Mutating a nanobody against an ACB domain-containing protein

The starting design was a 125-residue nanobody (VHH), modelled with its CDR2 against the helices of an ACB domain-containing protein from Ditrysia.

Target sequence: MSLDEQFSKVSTSVRNWKTTPSNDENLALYSLYKQATIGDVNIAEPSGMVENAKFKAWSGRKGISQDDAKKQYIDLAEKLAPKYA

Starting nanobody: QVQLVESGGGLVQAGGSLRLSCAASGFDLSIGIVAWFRRAPGKEREFVAAILLFWDETYYADSVKGRFTISRDHAKNTVSLQMNSLRPEDTAVYYCAANEGSGGLGRFRRGPDYWGQGTRVTVSA

Predicted starting complex, target first:
Amino acid sequence: MSLDEQFSKVSTSVRNWKTTPSNDENLALYSLYKQATIGDVNIAEPSGMVENAKFKAWSGRKGISQDDAKKQYIDLAEKLAPKYA
Amino acid sequence: QVQLVESGGGLVQAGGSLRLSCAASGFDLSIGIVAWFRRAPGKEREFVAAILLFWDETYYADSVKGRFTISRDHAKNTVSLQMNSLRPEDTAVYYCAANEGSGGLGRFRRGPDYWGQGTRVTVSA
Repeated sequence: MSLDEQFSKVSTSVRNWKTTPSNDENLALYSLYKQATIGDVNIAEPSGMVENAKFKAWSGRKGISQDDAKKQYIDLAEKLAPKYA
Repeated sequence: QVQLVESGGGLVQAGGSLRLSCAASGFDLSIGIVAWFRRAPGKEREFVAAILLFWDETYYADSVKGRFTISRDHAKNTVSLQMNSLRPEDTAVYYCAANEGSGGLGRFRRGPDYWGQGTRVTVSA
């Protein structure tokens, strides 16, 4: 299974988890997902509490390659799956 | 207290368009899941479309793909369903439904936490 195929499978699984992760865990997953799929943050800092938190988390991943972000995302999701899947 | 209020229903001719809105109060449309369900006369309630708010991802029933678009407006705290190319088979009461939290569709399948009262859509031949 290629990295891209594994990343796609794992990200779909995360969307189907039965229990919601903590805010920090969700922001960690979100930021790696954005870094993996888009790369470095490419939007202006938004207003709104949740939108700003997502932006700041994504900004903190700046410089991580898309492939490395996919690997880190998979590792984190697999660590969290026993708690939330 | 979370409240979901649908609006925008009415009578429209086949081939026409209609825009439904779901106004949410006490609910943060930056996270969670909002979906539209519909119930046609004599049938069970069926899924139409969902938006995963945290992930900014949309999902559609096959019967409405390409014709319906779900979207949200952060400023108005609303979720909308744009319905194009309407058919008589789309006649139903449309319900807004929601779950809180940043979880996924698995949580939602156990049943939405909140339901609106519905808005009636009638598509005439």

In CDR2, Phe54 packed against target Asn26, Leu27, Tyr30 and Lys54, and Trp55 against target Arg15, Leu29, Tyr30 and Tyr33. Binder Leu52 and Glu57 also met that arginine. Binder Ser30 and His74 hydrogen-bonded to target Glu51, while Ser102, Gly103 and Arg107 in CDR3 reached target Asn26, Thr20 and Lys18, respectively.

Numbering is sequential along each chain, with no antibody scheme applied. Every structure and every change in binding described here was computed, and none was measured.

1. Mutating Glu57 to Ile in CDR2 lowered predicted affinity. The glutamate had lain against target Arg15 and formed a salt bridge with it, which isoleucine cannot do. The variant could not be placed reliably, so the cause remained uncertain.

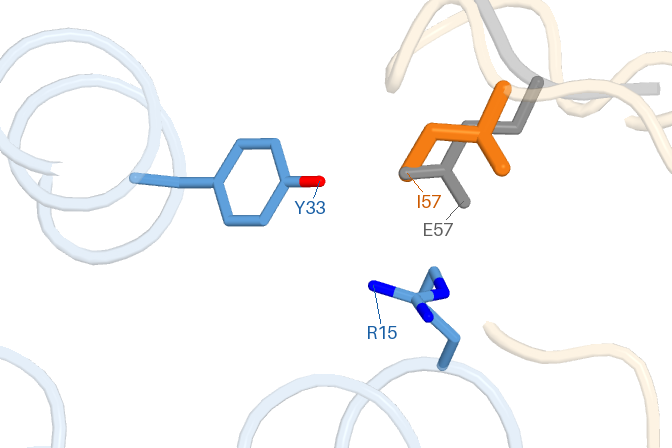
Glu57 to Ile, with the old side chain in gray, the new one in orange, and target Arg15 and Tyr33 in blue. Throughout, dashed lines are the polar contacts of just the one model drawn; some don't hold up in repeat predictions, and the text doesn't count them.

2. Leu105 to His in CDR3 was far inferior by the score. The leucine had only grazed target Arg15 and Asn16, and the histidine variant had no dependable binding pose. Such light contacts did not explain so large a loss.

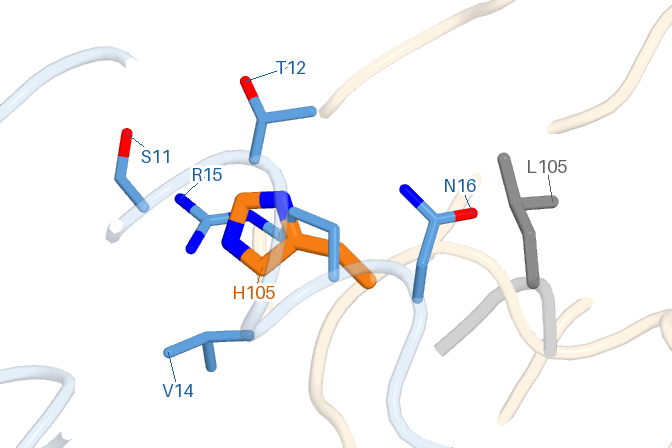
Leu105 to His, overlaid on the earlier pose, with target Ser11, Thr12, Val14, Arg15 and Asn16.

3. Phe54 to Tyr in CDR2 was expected to hurt binding. Tyrosine kept most of the ring's contacts and added hydrogen bonds to the backbone of target Asn26 and Leu27, but it no longer packed against Leu27. Burying a hydroxyl means stripping away its water, and the new bonds may not have repaid that cost.

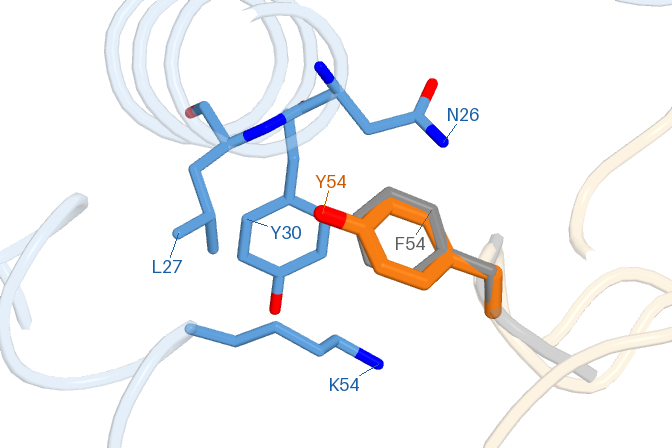
Phe54 to Tyr among target Asn26, Leu27, Tyr30 and Lys54.

4. With Leu52 to Val in CDR2, predicted affinity fell sharply. Leucine had rested against target Arg15, and the shorter valine may have been unable to reach it, although there was no trustworthy pose to confirm this.

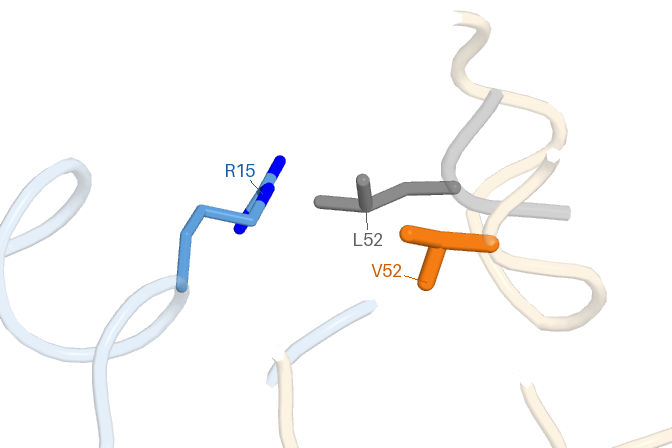
Leu52 to Val beside target Arg15.

5. Gly106 to Arg in CDR3 raised predicted affinity greatly, and this variant replaced the start as the working design. Glycine had hardly met target Asn16, whereas arginine packed against it and hydrogen-bonded to it through the binder backbone. No salt bridge appeared at this position, so the benefit plausibly came from added contact and a less flexible loop.

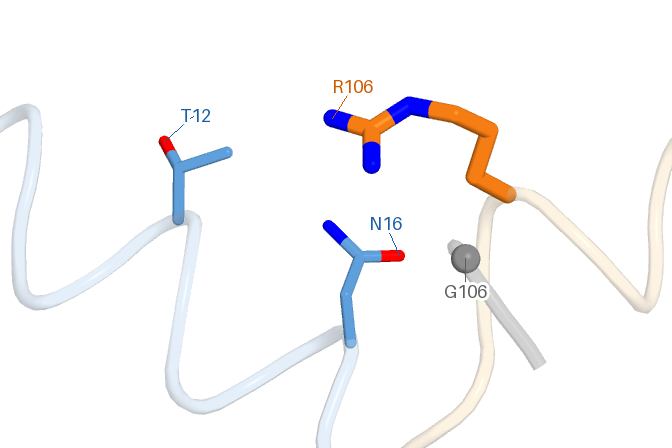
Gly106 to Arg near target Thr12 and Asn16, with the old binder overlaid on the new pose.

6. Glu57 to Ile, now alongside Arg106, was far inferior by the score. The salt bridge to target Arg15 gave way to packing against target Arg15 and Tyr33. Binder Ser30 and Tyr59 gained hydrogen bonds, and Arg106 exchanged one bond to target Asn16 for another. However, binder Gly104 lost its backbone bonds to target Arg15 and Trp17, suggesting that some of the cost arose in CDR3.

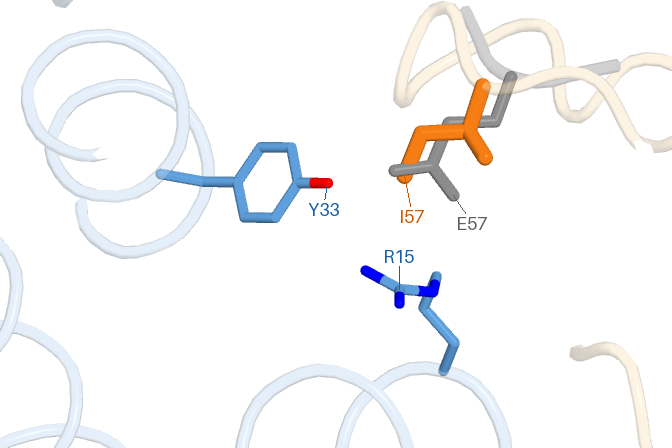
Glu57 to Ile next to target Arg15 and Tyr33.

7. Predicted affinity fell steeply with Gly101 to Glu in CDR3. Glycine had brushed target Thr20, and glutamate found no lasting partner. Binder Glu57 and Arg109 picked up contacts, but the backbone bonds from Gly104 to target Arg15 and Trp17, and from Arg106 to target Asn16, disappeared. The mutation probably shifted the loop.

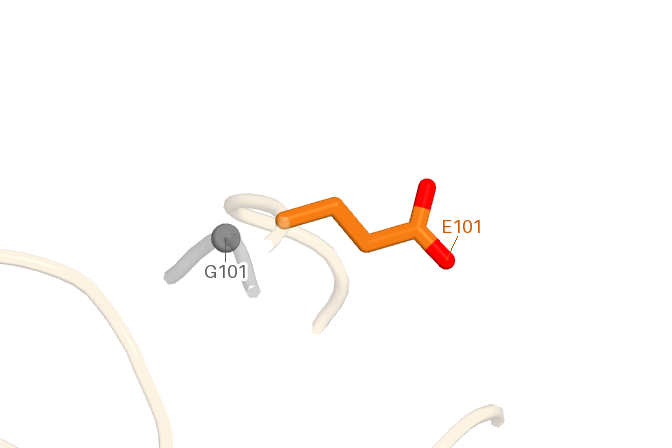
Gly101 to Glu, with the old binder overlaid on the new pose and no target residue close enough to draw.

8. Gly111 to Asn in CDR3 was superior by the score and joined Arg106 in the working design. Neither glycine nor asparagine made a persistent contact with the target, so the contacts did not explain the gain. An effect on loop shape was one possibility.

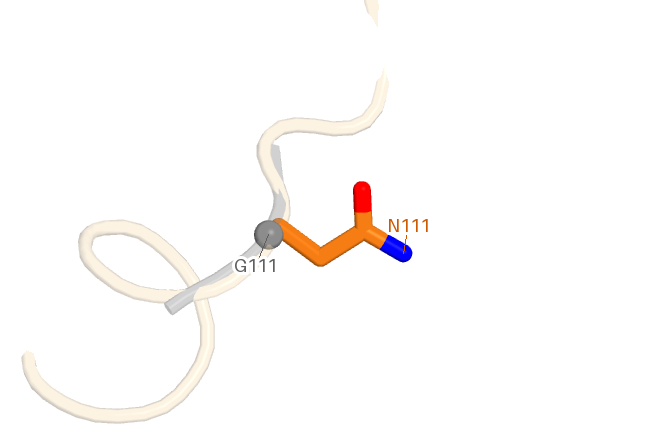
Gly111 to Asn, with no target residue near enough to show.

9. Glu57 to Ile, on the design carrying Arg106 and Asn111, left predicted affinity about level and was not kept. Isoleucine again traded the salt bridge for packing against target Arg15 and Tyr33, while binder Trp55 lost its packing against both. Binder Asp56 gained a salt bridge to target Lys34, and Tyr59 a hydrogen bond to target Arg15. Unlike in round 6, the CDR3 backbone bonds survived, which may be why the mutation was tolerated.

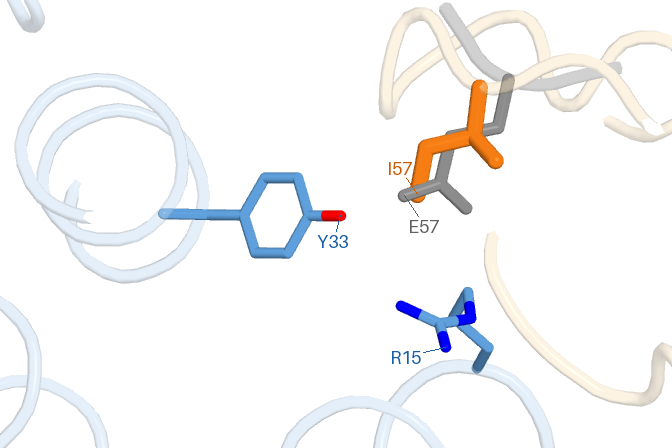
Glu57 to Ile with target Arg15 and Tyr33.

10. Leu105 to Arg was expected to hurt binding badly. The backbone bond to target Arg15 remained, but the hydrogen bond to target Asn16 now came from the side chain instead of the backbone, and binder Trp55 lost its packing against target Val14. Together with round 2, this suggested that the position suited leucine better than a large polar residue.

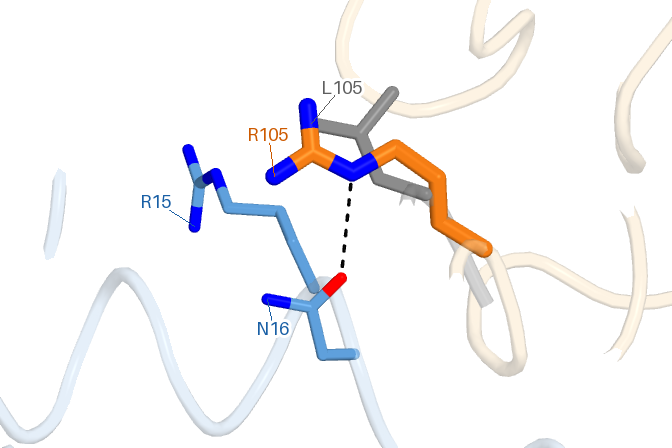
Leu105 to Arg beside target Arg15 and Asn16.

11. Gly104 to His in CDR3 caused a large fall in predicted affinity. Glycine had paired its backbone with those of target Arg15 and Trp17. Histidine kept the first pairing but lost the second, using its side chain to bond to the backbone of target Trp17 and Lys18 and to lean on Lys18. These contacts were apparently a poor substitute for glycine's close fit.

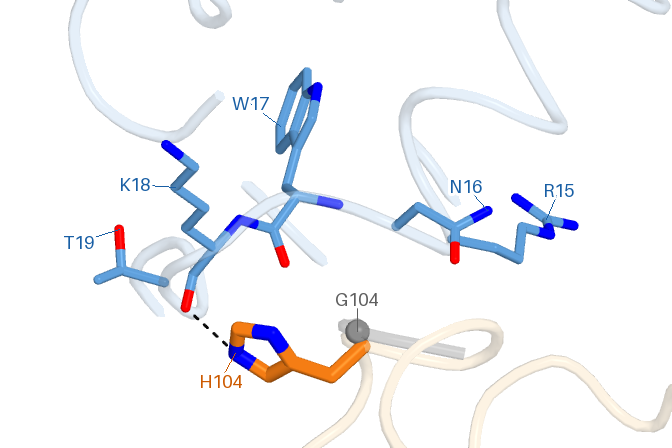
Gly104 to His along target Arg15, Asn16, Trp17, Lys18 and Thr19.

12. By the score, Asp56 to Met in CDR2 was inferior. In the working design, aspartate formed a salt bridge with target Lys54. Neutral methionine only skimmed that lysine, and binder Phe54 lost its packing against target Leu27. The charge pair probably helped to seat CDR2.

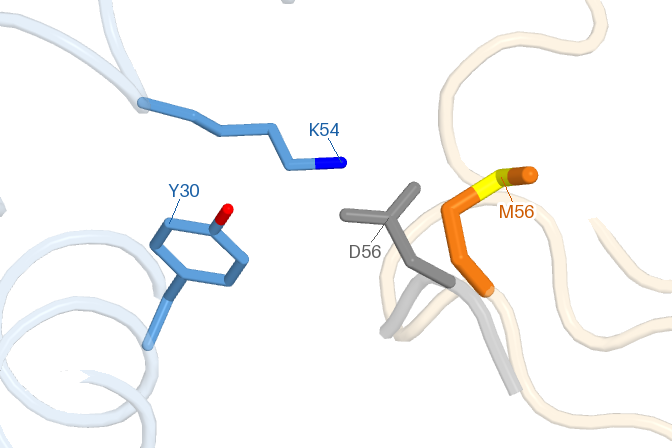
Asp56 to Met near target Tyr30 and Lys54.

13. Gly103 to Pro in CDR3 was expected to hurt binding severely. Both residues touched the target only lightly, but their neighbours changed: binder Ser102 lost its hydrogen bond to target Asn26, and Gly104 and Leu105 lost their backbone bonds to target Arg15. Proline restricts backbone angles and likely bent this stretch out of alignment.

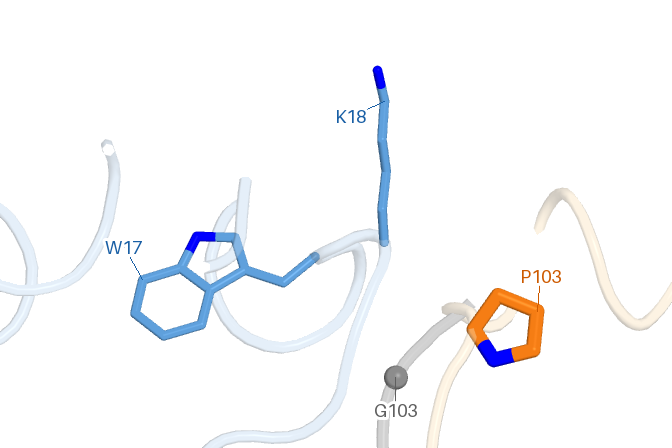
Gly103 to Pro near target Trp17 and Lys18, with the old binder overlaid on the new pose.

14. Predicted affinity fell with Gly101 to Asn. Asparagine turned a faint contact with target Thr20 into a hydrogen bond, so the contacts alone did not account for the loss. Since glutamate had also fared poorly here, the loop may have needed glycine's flexibility or small size.

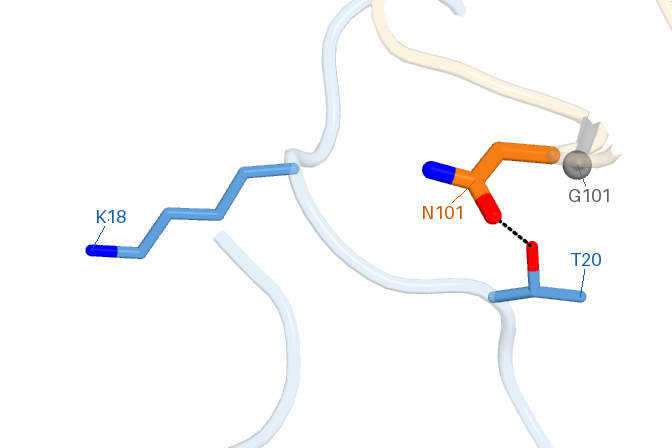
Gly101 to Asn beside target Lys18 and Thr20.

15. Gly104 to Arg was far inferior by the score. Arginine kept both backbone bonds to target Arg15 and Trp17 and added packing and a hydrogen bond at target Lys18. Binder Asp56 and Leu105 also gained contacts, while Trp55 lost its packing against target Tyr33. As with histidine, fitting a bulky side chain here may have imposed strain that outweighed the new contacts.

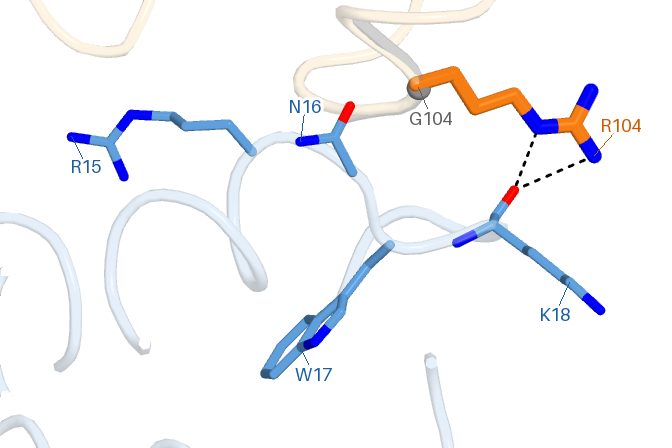
Gly104 to Arg along target Arg15, Asn16, Trp17 and Lys18.

16. Leu53 to Pro in CDR2 sent predicted affinity far down. Leucine had made only glancing contact with target Lys54, and the variant could not be positioned with confidence. Proline may have distorted the backbone that presents binder Phe54 and Trp55.

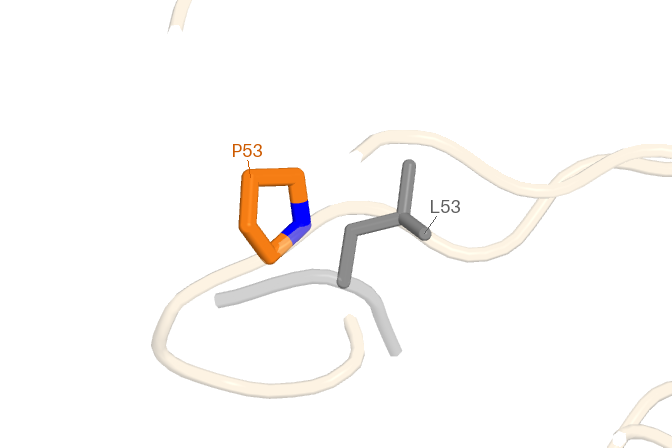
Leu53 to Pro, with no target residue within drawing range.

The best design overall was the working design from round 8, which carried Gly106 to Arg and Gly111 to Asn. It was far superior to the start by the score, and its interface was predicted with confidence.

Final nanobody: QVQLVESGGGLVQAGGSLRLSCAASGFDLSIGIVAWFRRAPGKEREFVAAILLFWDETYYADSVKGRFTISRDHAKNTVSLQMNSLRPEDTAVYYCAANEGSGGLRRFRRNPDYWGQGTRVTVSA

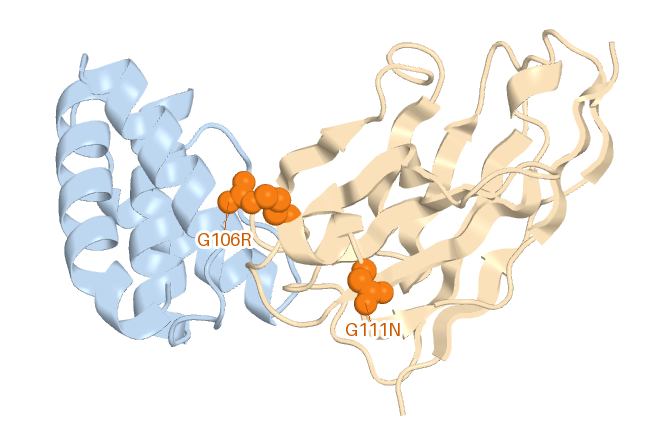
The final complex, with the target in pale blue, the binder in pale orange, and side chains that differ from the start as orange spheres.

Against this target, the predictions favored a binder with two main patches. In CDR2, aromatic Phe54 and Trp55 covered the helical surface around target Tyr30, with phenylalanine preferred to tyrosine at 54. Binder Leu52 reached target Arg15, and acidic Asp56 paired with target Lys54. Glutamate was the safer choice at binder position 57, although isoleucine matched it in one background. Nearby, binder Ser30, Arg72 and His74 contacted target Val50 or Glu51, but these, like Trp55, were never varied.

In CDR3, the predictions favored backbone hydrogen bonds from Gly104, Leu105 and Arg106 to the target stretch from Arg15 to Trp17. They preferred glycine at binder positions 101, 103 and 104, leucine at 105, arginine at 106 for its packing against target Asn16, and asparagine at 111 despite its lack of steady contact. They argued against proline at 53 or 103, a shorter side chain at 52, bulk at 104 and large polar residues at 105. An extra hydrogen bond was not by itself a sign of better predicted binding.